Side-chain replacements in an antibody Fv against an Archaeoglobi transcriptional regulator

The target is a transcriptional regulator from Archaeoglobi: MLLREELFTQSGNEKGKKVLKLLARSGVCEVLFKLETGPRKFSQLMFDVKINPGALSRHLKTLVELGAVSKNDLEMYELTEYGRELISILRQFFEVGDYSKLRIRTSYFE

The starting Fv has a heavy chain (HC) and a light chain (LC), each numbered sequentially: VH: QVQLQQSDAELVKPGASVKISCKASGYSFNPNEIHWVKQKPEQGLEWIGYILAAADFKKYNEKFKGKATLTADKSSSTAYMQLNSLTSEDSAVYFCKMNISGYWGQGTTLTVSS VL: DIVMTQSQKFMSTSLGNRVSVTCKASQNVIWRVAWFQQKPGQSPKTLIYSASYRASGVPDRFTGSGSGTDFTLTINNVQSEDLAEYFCQQYYRLPHTFGGGTKLEIK

All structures and binding effects described here are computed, and none has been measured.

LC Tyr91Ser is expected to strengthen the complex with the target. The tyrosine in CDR-L3 rests against target Arg84. With serine there, LC residues 91 and 92 both make backbone hydrogen bonds to that arginine, perhaps because the smaller side chain lets it reach the loop. Elsewhere, LC Tyr49 gains contact with target Leu74, and HC Ser101 loses its hydrogen bond to target Glu78. This mutant becomes the parent sequence.

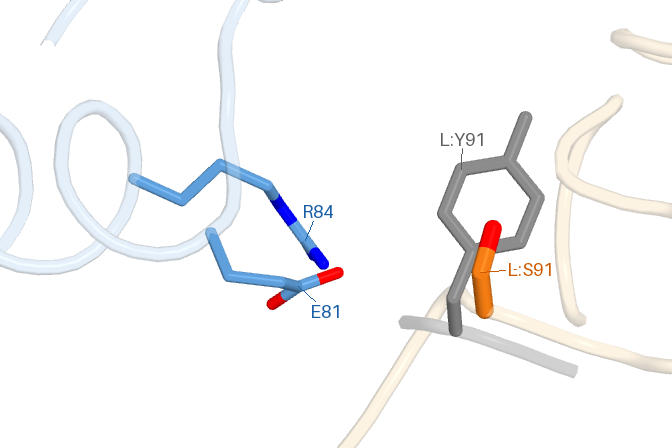
LC Tyr91Ser is shown with the old side chain in gray, the new one in orange, and target Glu81 and Arg84 in blue. Dashes in these pictures mark polar contacts in a single prediction; the description keeps to bonds found in a majority of the models.

Against the parent sequence, HC Leu52Ser with LC Tyr53Phe likely ties on predicted binding. In CDR-H2, serine gives up the leucine's contacts with target Gly67 and Tyr82. In CDR-L2, phenylalanine keeps target Pro39 and Met76 but loses Leu74. New hydrogen bonds from HC Pro31 and Asn32 to target Ser70 may offset these losses. Neither replacement is kept.

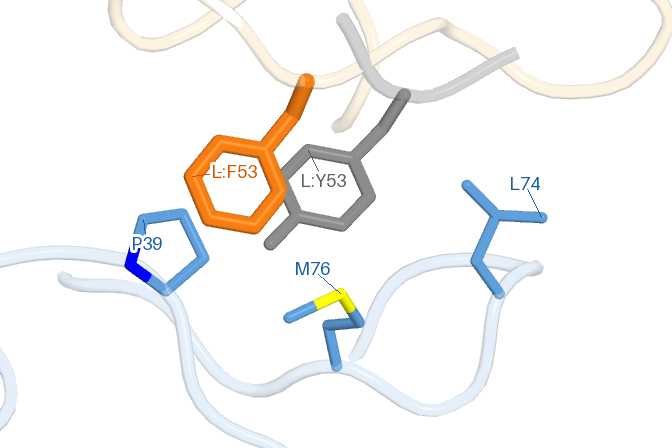
LC Tyr53Phe is shown with target Pro39, Leu74 and Met76.

For HC Pro31His, the computed binding outlook is neutral. The proline in CDR-H1 touches target Glu65. Histidine keeps that contact, reaches target Val64 and hydrogen-bonds to the Glu65 backbone, while HC Ser101 regains target Glu78. The contacts do not explain why these additions bring no benefit, and the parent sequence stands.

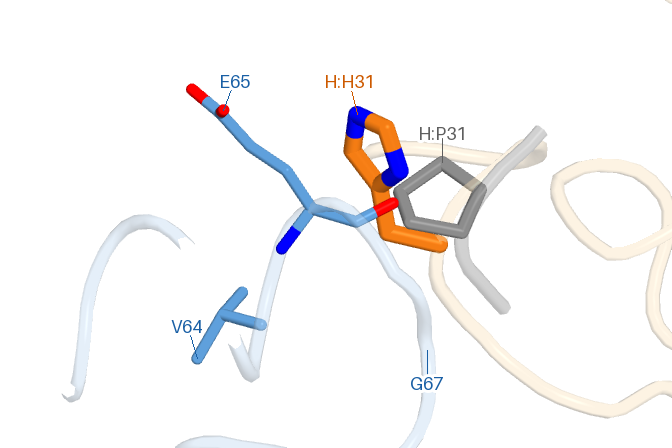
HC Pro31His is shown with target Val64, Glu65 and Gly67.

Computationally, the mutant carrying LC Arg32Leu binds less well than the parent sequence. The CDR-L1 arginine lies against target Arg84, and leucine keeps the contact while removing the pairing of positive charges. However, both backbone hydrogen bonds from LC Ser91 and Tyr92 to target Arg84 disappear, as does the contact between LC Tyr49 and target Leu74. These losses probably outweigh any relief from repulsion, and arginine stays.

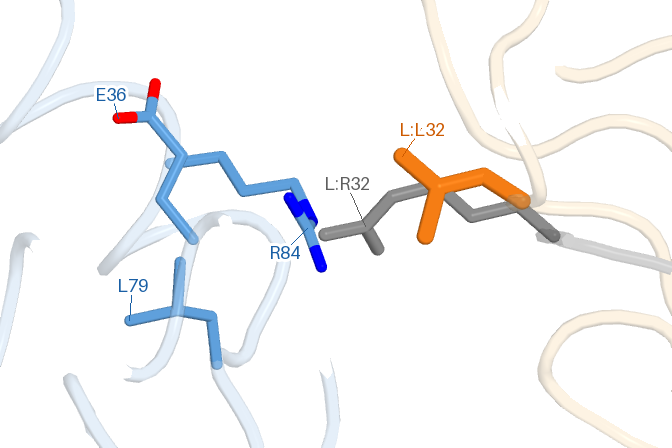
LC Arg32Leu is shown with target Glu36, Leu79 and Arg84.

LC Tyr49Leu with LC His96Trp is expected to leave the complex about as stable as before. The framework tyrosine hydrogen-bonds to target Asn72 and touches Leu74, whereas leucine finds no lasting partner. In CDR-L3, tryptophan reproduces the histidine's packing and hydrogen bond with target Glu81, plausibly because both rings offer an NH donor. HC Ser101 also regains its bond to target Glu78. The pair is not carried forward.

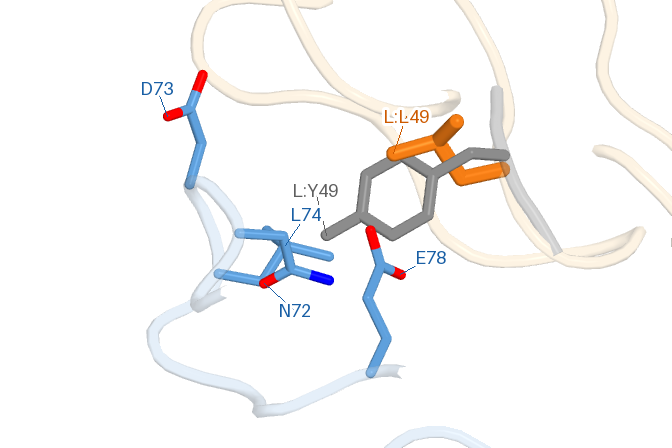
LC Tyr49Leu is shown with target Asn72, Asp73, Leu74 and Glu78.

Against the parent sequence, HC Tyr50Lys with HC Ala54Ser loses heavily on predicted binding. In the parent's CDR-H2, the tyrosine lies against target Glu81 and hydrogen-bonds to the backbone of Tyr82, while the alanine only grazes target Lys15, Glu65 and Leu66. The mutant cannot be placed reliably on the target, so its contacts are unknown. Loss of the tyrosine is a plausible cause, but the two effects cannot be separated. Both replacements are dropped.

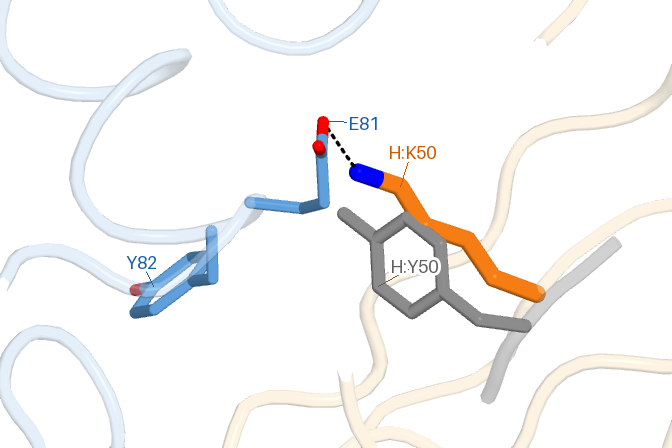
HC Tyr50Lys is shown with target Glu81 and Tyr82.

For HC Ala54Gly, the computed binding outlook is negative. Glycine makes a backbone hydrogen bond to target Lys15, which alanine hardly reaches, and HC Ser101 regains target Glu78. However, neighboring HC Ala55 comes away from target Tyr82. That loss, or the extra flexibility glycine gives a loop, may account for the result. Alanine is retained.

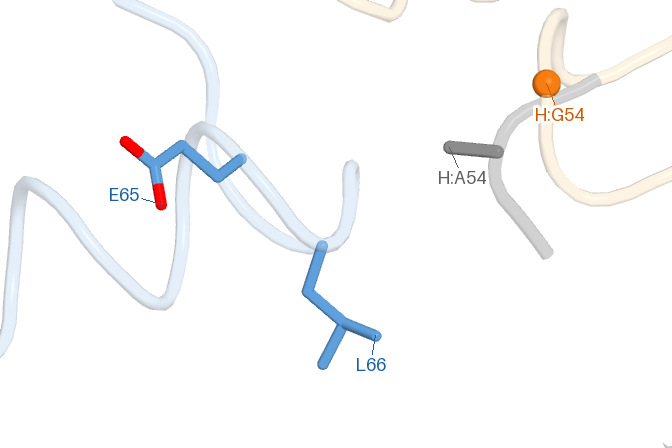
HC Ala54Gly is shown with target Glu65 and Leu66.

Computationally, the mutant carrying LC Tyr49Phe binds better than the parent sequence. Removing the hydroxyl ends the hydrogen bond and packing with target Asn72, but the ring stays against Leu74, and HC Ser101 bonds to target Glu78 again. That bond also returns in mutants that do not improve, so it is unlikely to be the whole explanation. A nonpolar ring may suit target Leu74 while sparing the cost of stripping water from a hydroxyl. This mutant becomes the parent sequence.

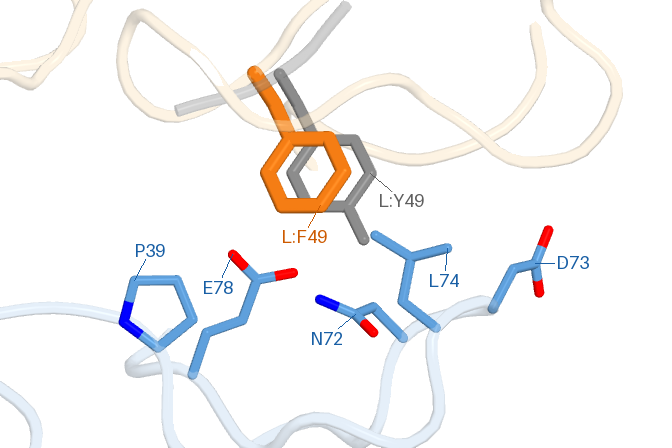
LC Tyr49Phe is shown with target Pro39, Asn72, Asp73, Leu74 and Glu78.

HC Glu33Asp is expected to weaken the complex greatly. The CDR-H1 glutamate hydrogen-bonds to target Thr80 and to the backbone of Glu81 and Tyr82, at the start of a helix, where free NH groups typically welcome a carboxylate. Aspartate has the same charge but is one methylene shorter, and it apparently cannot reach, only brushing target Thr80 and Glu81. HC Pro31 and LC Leu94 also lose their target contacts. Glutamate stays.

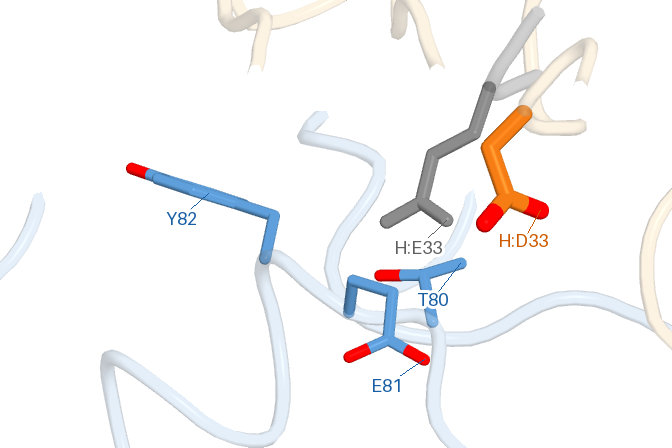
HC Glu33Asp is shown with target Thr80, Glu81 and Tyr82.

Against the parent sequence, LC Trp31Phe is a likely tie in modelled binding. The CDR-L1 tryptophan covers target Thr37, Gly38 and Pro39, and phenylalanine still covers the first two. A smaller aromatic ring seems sufficient for this stretch, but the replacement is not kept.

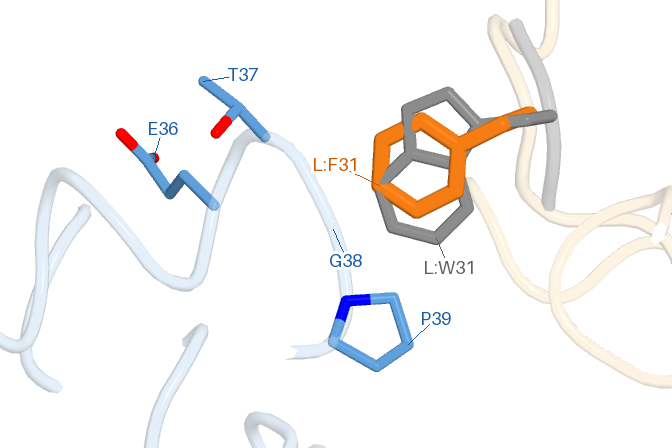
LC Trp31Phe is shown with target Glu36, Thr37, Gly38 and Pro39.

For LC Arg32Leu, now on a parent sequence containing LC Phe49, the predicted binding outlook is negative. Leucine again takes over the arginine's contact with target Arg84, and LC Ser91 and Tyr92 again lose their backbone bonds to it. The repeat supports a link between those bonds and the leucine penalty. The parent sequence is unchanged.

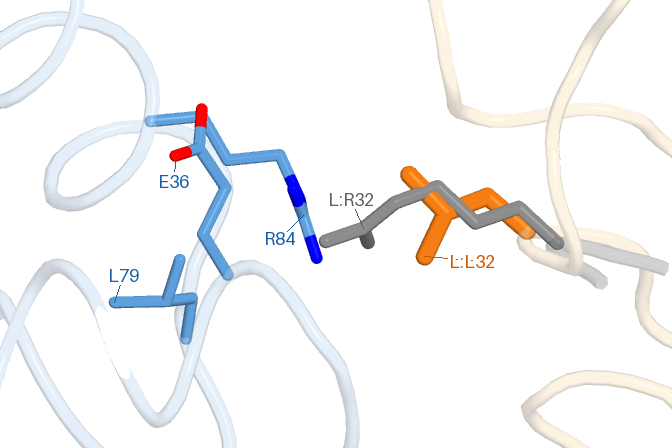
LC Arg32Leu is shown beside target Glu36, Leu79 and Arg84.

Computationally, the mutant carrying HC Pro31Glu and HC Ser101Pro binds more favorably than the parent sequence. Glutamate extends the proline's contact with target Glu65 to Val64, although it brings two negative charges together. In CDR-H3, proline gives up the serine's bond to target Glu78 and makes only glancing contact. Meanwhile HC Asn99 gains a hydrogen bond to target Ser70, HC Ile100 meets target Asn72, and LC Phe49 meets target Glu78. Proline may hold the loop in a better-fitting shape, but neither replacement can be credited alone. Both enter the parent sequence.

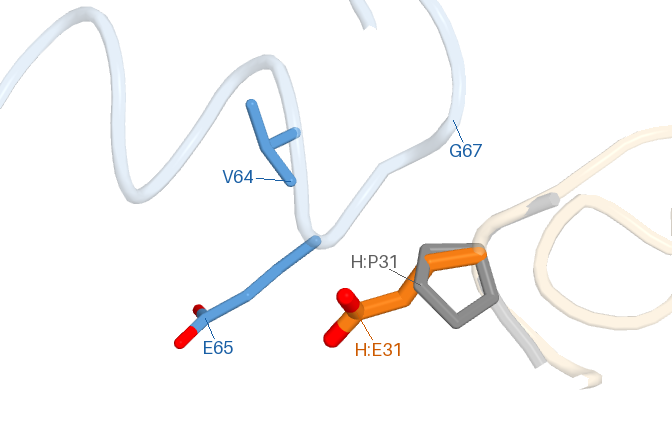
HC Pro31Glu is shown with target Val64, Glu65 and Gly67.

HC Ala54Gly, made on this new parent sequence, is expected to leave binding essentially unchanged. Alanine skims target Glu65 and Leu66, and glycine has no persistent contact. This time HC Ala55 stays against target Tyr82, which may be why the earlier penalty is absent. Alanine remains.

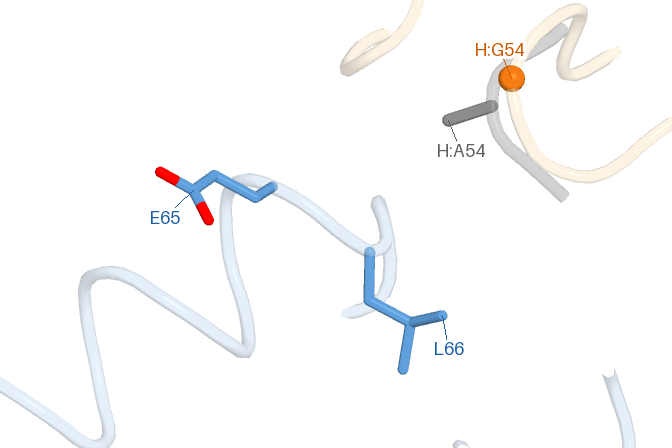
HC Ala54Gly is shown beside target Glu65 and Leu66.

Against the parent sequence, HC Asn99Leu likely ties on predicted binding. This CDR-H3 position trades a hydrogen bond to target Ser70 for packing against Thr80. HC Ile100 gains contacts with target Ser70, Glu78 and Thr80, while HC Tyr103 loses its packing against target Asp73. The gains and losses appear to cancel, and asparagine stays.

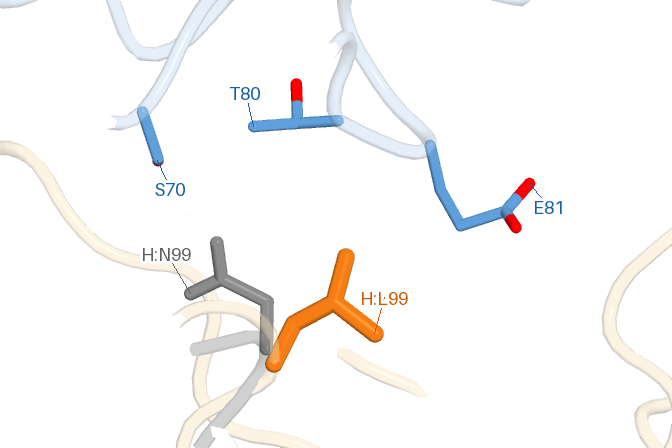
HC Asn99Leu is shown with target Ser70, Thr80 and Glu81.

For LC Leu94Ile, the modelled binding outlook is neutral. The CDR-L3 leucine rests on target Glu81, whereas isoleucine, which branches nearer the backbone, only grazes target Glu81 and Glu85. This contact probably contributes little, and the replacement is not adopted.

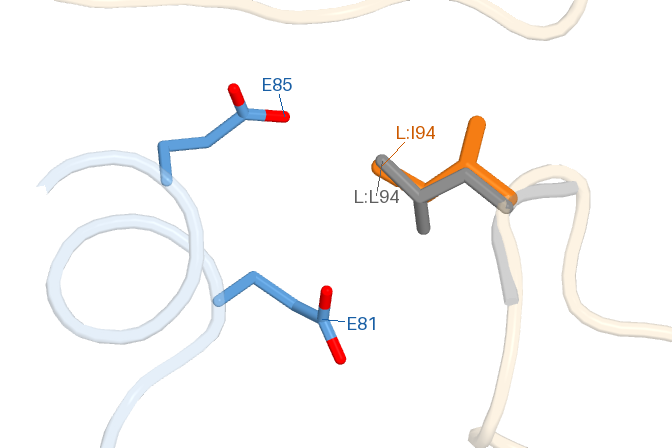
LC Leu94Ile is shown with target Glu81 and Glu85.

Computationally, the mutant carrying LC Arg32Asp and LC Tyr53Ala binds less well than the parent sequence. Aspartate turns the like-charge contact with target Arg84 into a salt bridge, but alanine loses the tyrosine's packing against target Pro39 and Met76. LC Trp31 also leaves target Pro39, and LC Phe49 leaves target Glu78, though the HC gains contacts with target Ser70. Lost aromatic packing may outweigh the salt bridge, but neither replacement is tested alone. Both are dropped.

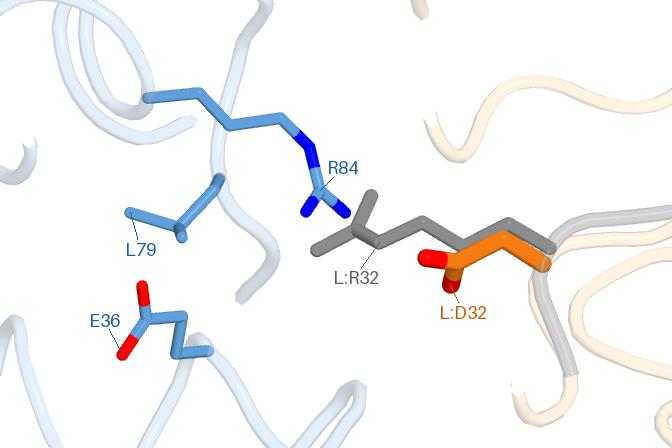
LC Arg32Asp is shown with target Glu36, Leu79 and Arg84.

The best design overall carries LC Tyr91Ser, LC Tyr49Phe, HC Pro31Glu and HC Ser101Pro, and is predicted to bind far better than the starting Fv, with a confidently modelled interface: VH: QVQLQQSDAELVKPGASVKISCKASGYSFNENEIHWVKQKPEQGLEWIGYILAAADFKKYNEKFKGKATLTADKSSSTAYMQLNSLTSEDSAVYFCKMNIPGYWGQGTTLTVSS VL: DIVMTQSQKFMSTSLGNRVSVTCKASQNVIWRVAWFQQKPGQSPKTLIFSASYRASGVPDRFTGSGSGTDFTLTINNVQSEDLAEYFCQQSYRLPHTFGGGTKLEIK

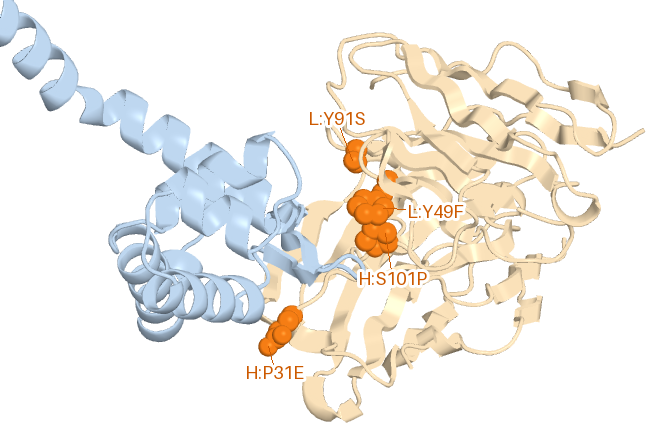
The final complex is shown with the target in pale blue, the binder in pale orange, and the side chains that differ from the start as orange spheres.

The predictions favor a binder anchored on the target segment from Thr80 to Arg84. HC position 33 needs the reach of glutamate to bond to the start of the helix. Nearby, the favored design keeps HC Tyr50 and a hydrogen-bonding ring at LC position 96 against target Glu81. At target Arg84, a small serine at LC position 91 and arginine at LC position 32 are preferred, with the CDR-L3 backbone supplying hydrogen bonds.

Further out, the predictions favor phenylalanine at LC position 49 against target Leu74, aromatic rings at LC positions 31 and 53 around target Pro39, and HC Glu31 and Pro101 as a pair. HC position 99 and LC position 94 tolerate the aliphatic replacements tried, while glycine at HC position 54 is neutral at best. The predictions argue most strongly against shortening HC Glu33 or combining HC Tyr50Lys with Ala54Ser. They also discourage replacing LC Arg32 merely because it faces a like charge, since the surrounding hydrogen bonds and packing appear to matter more.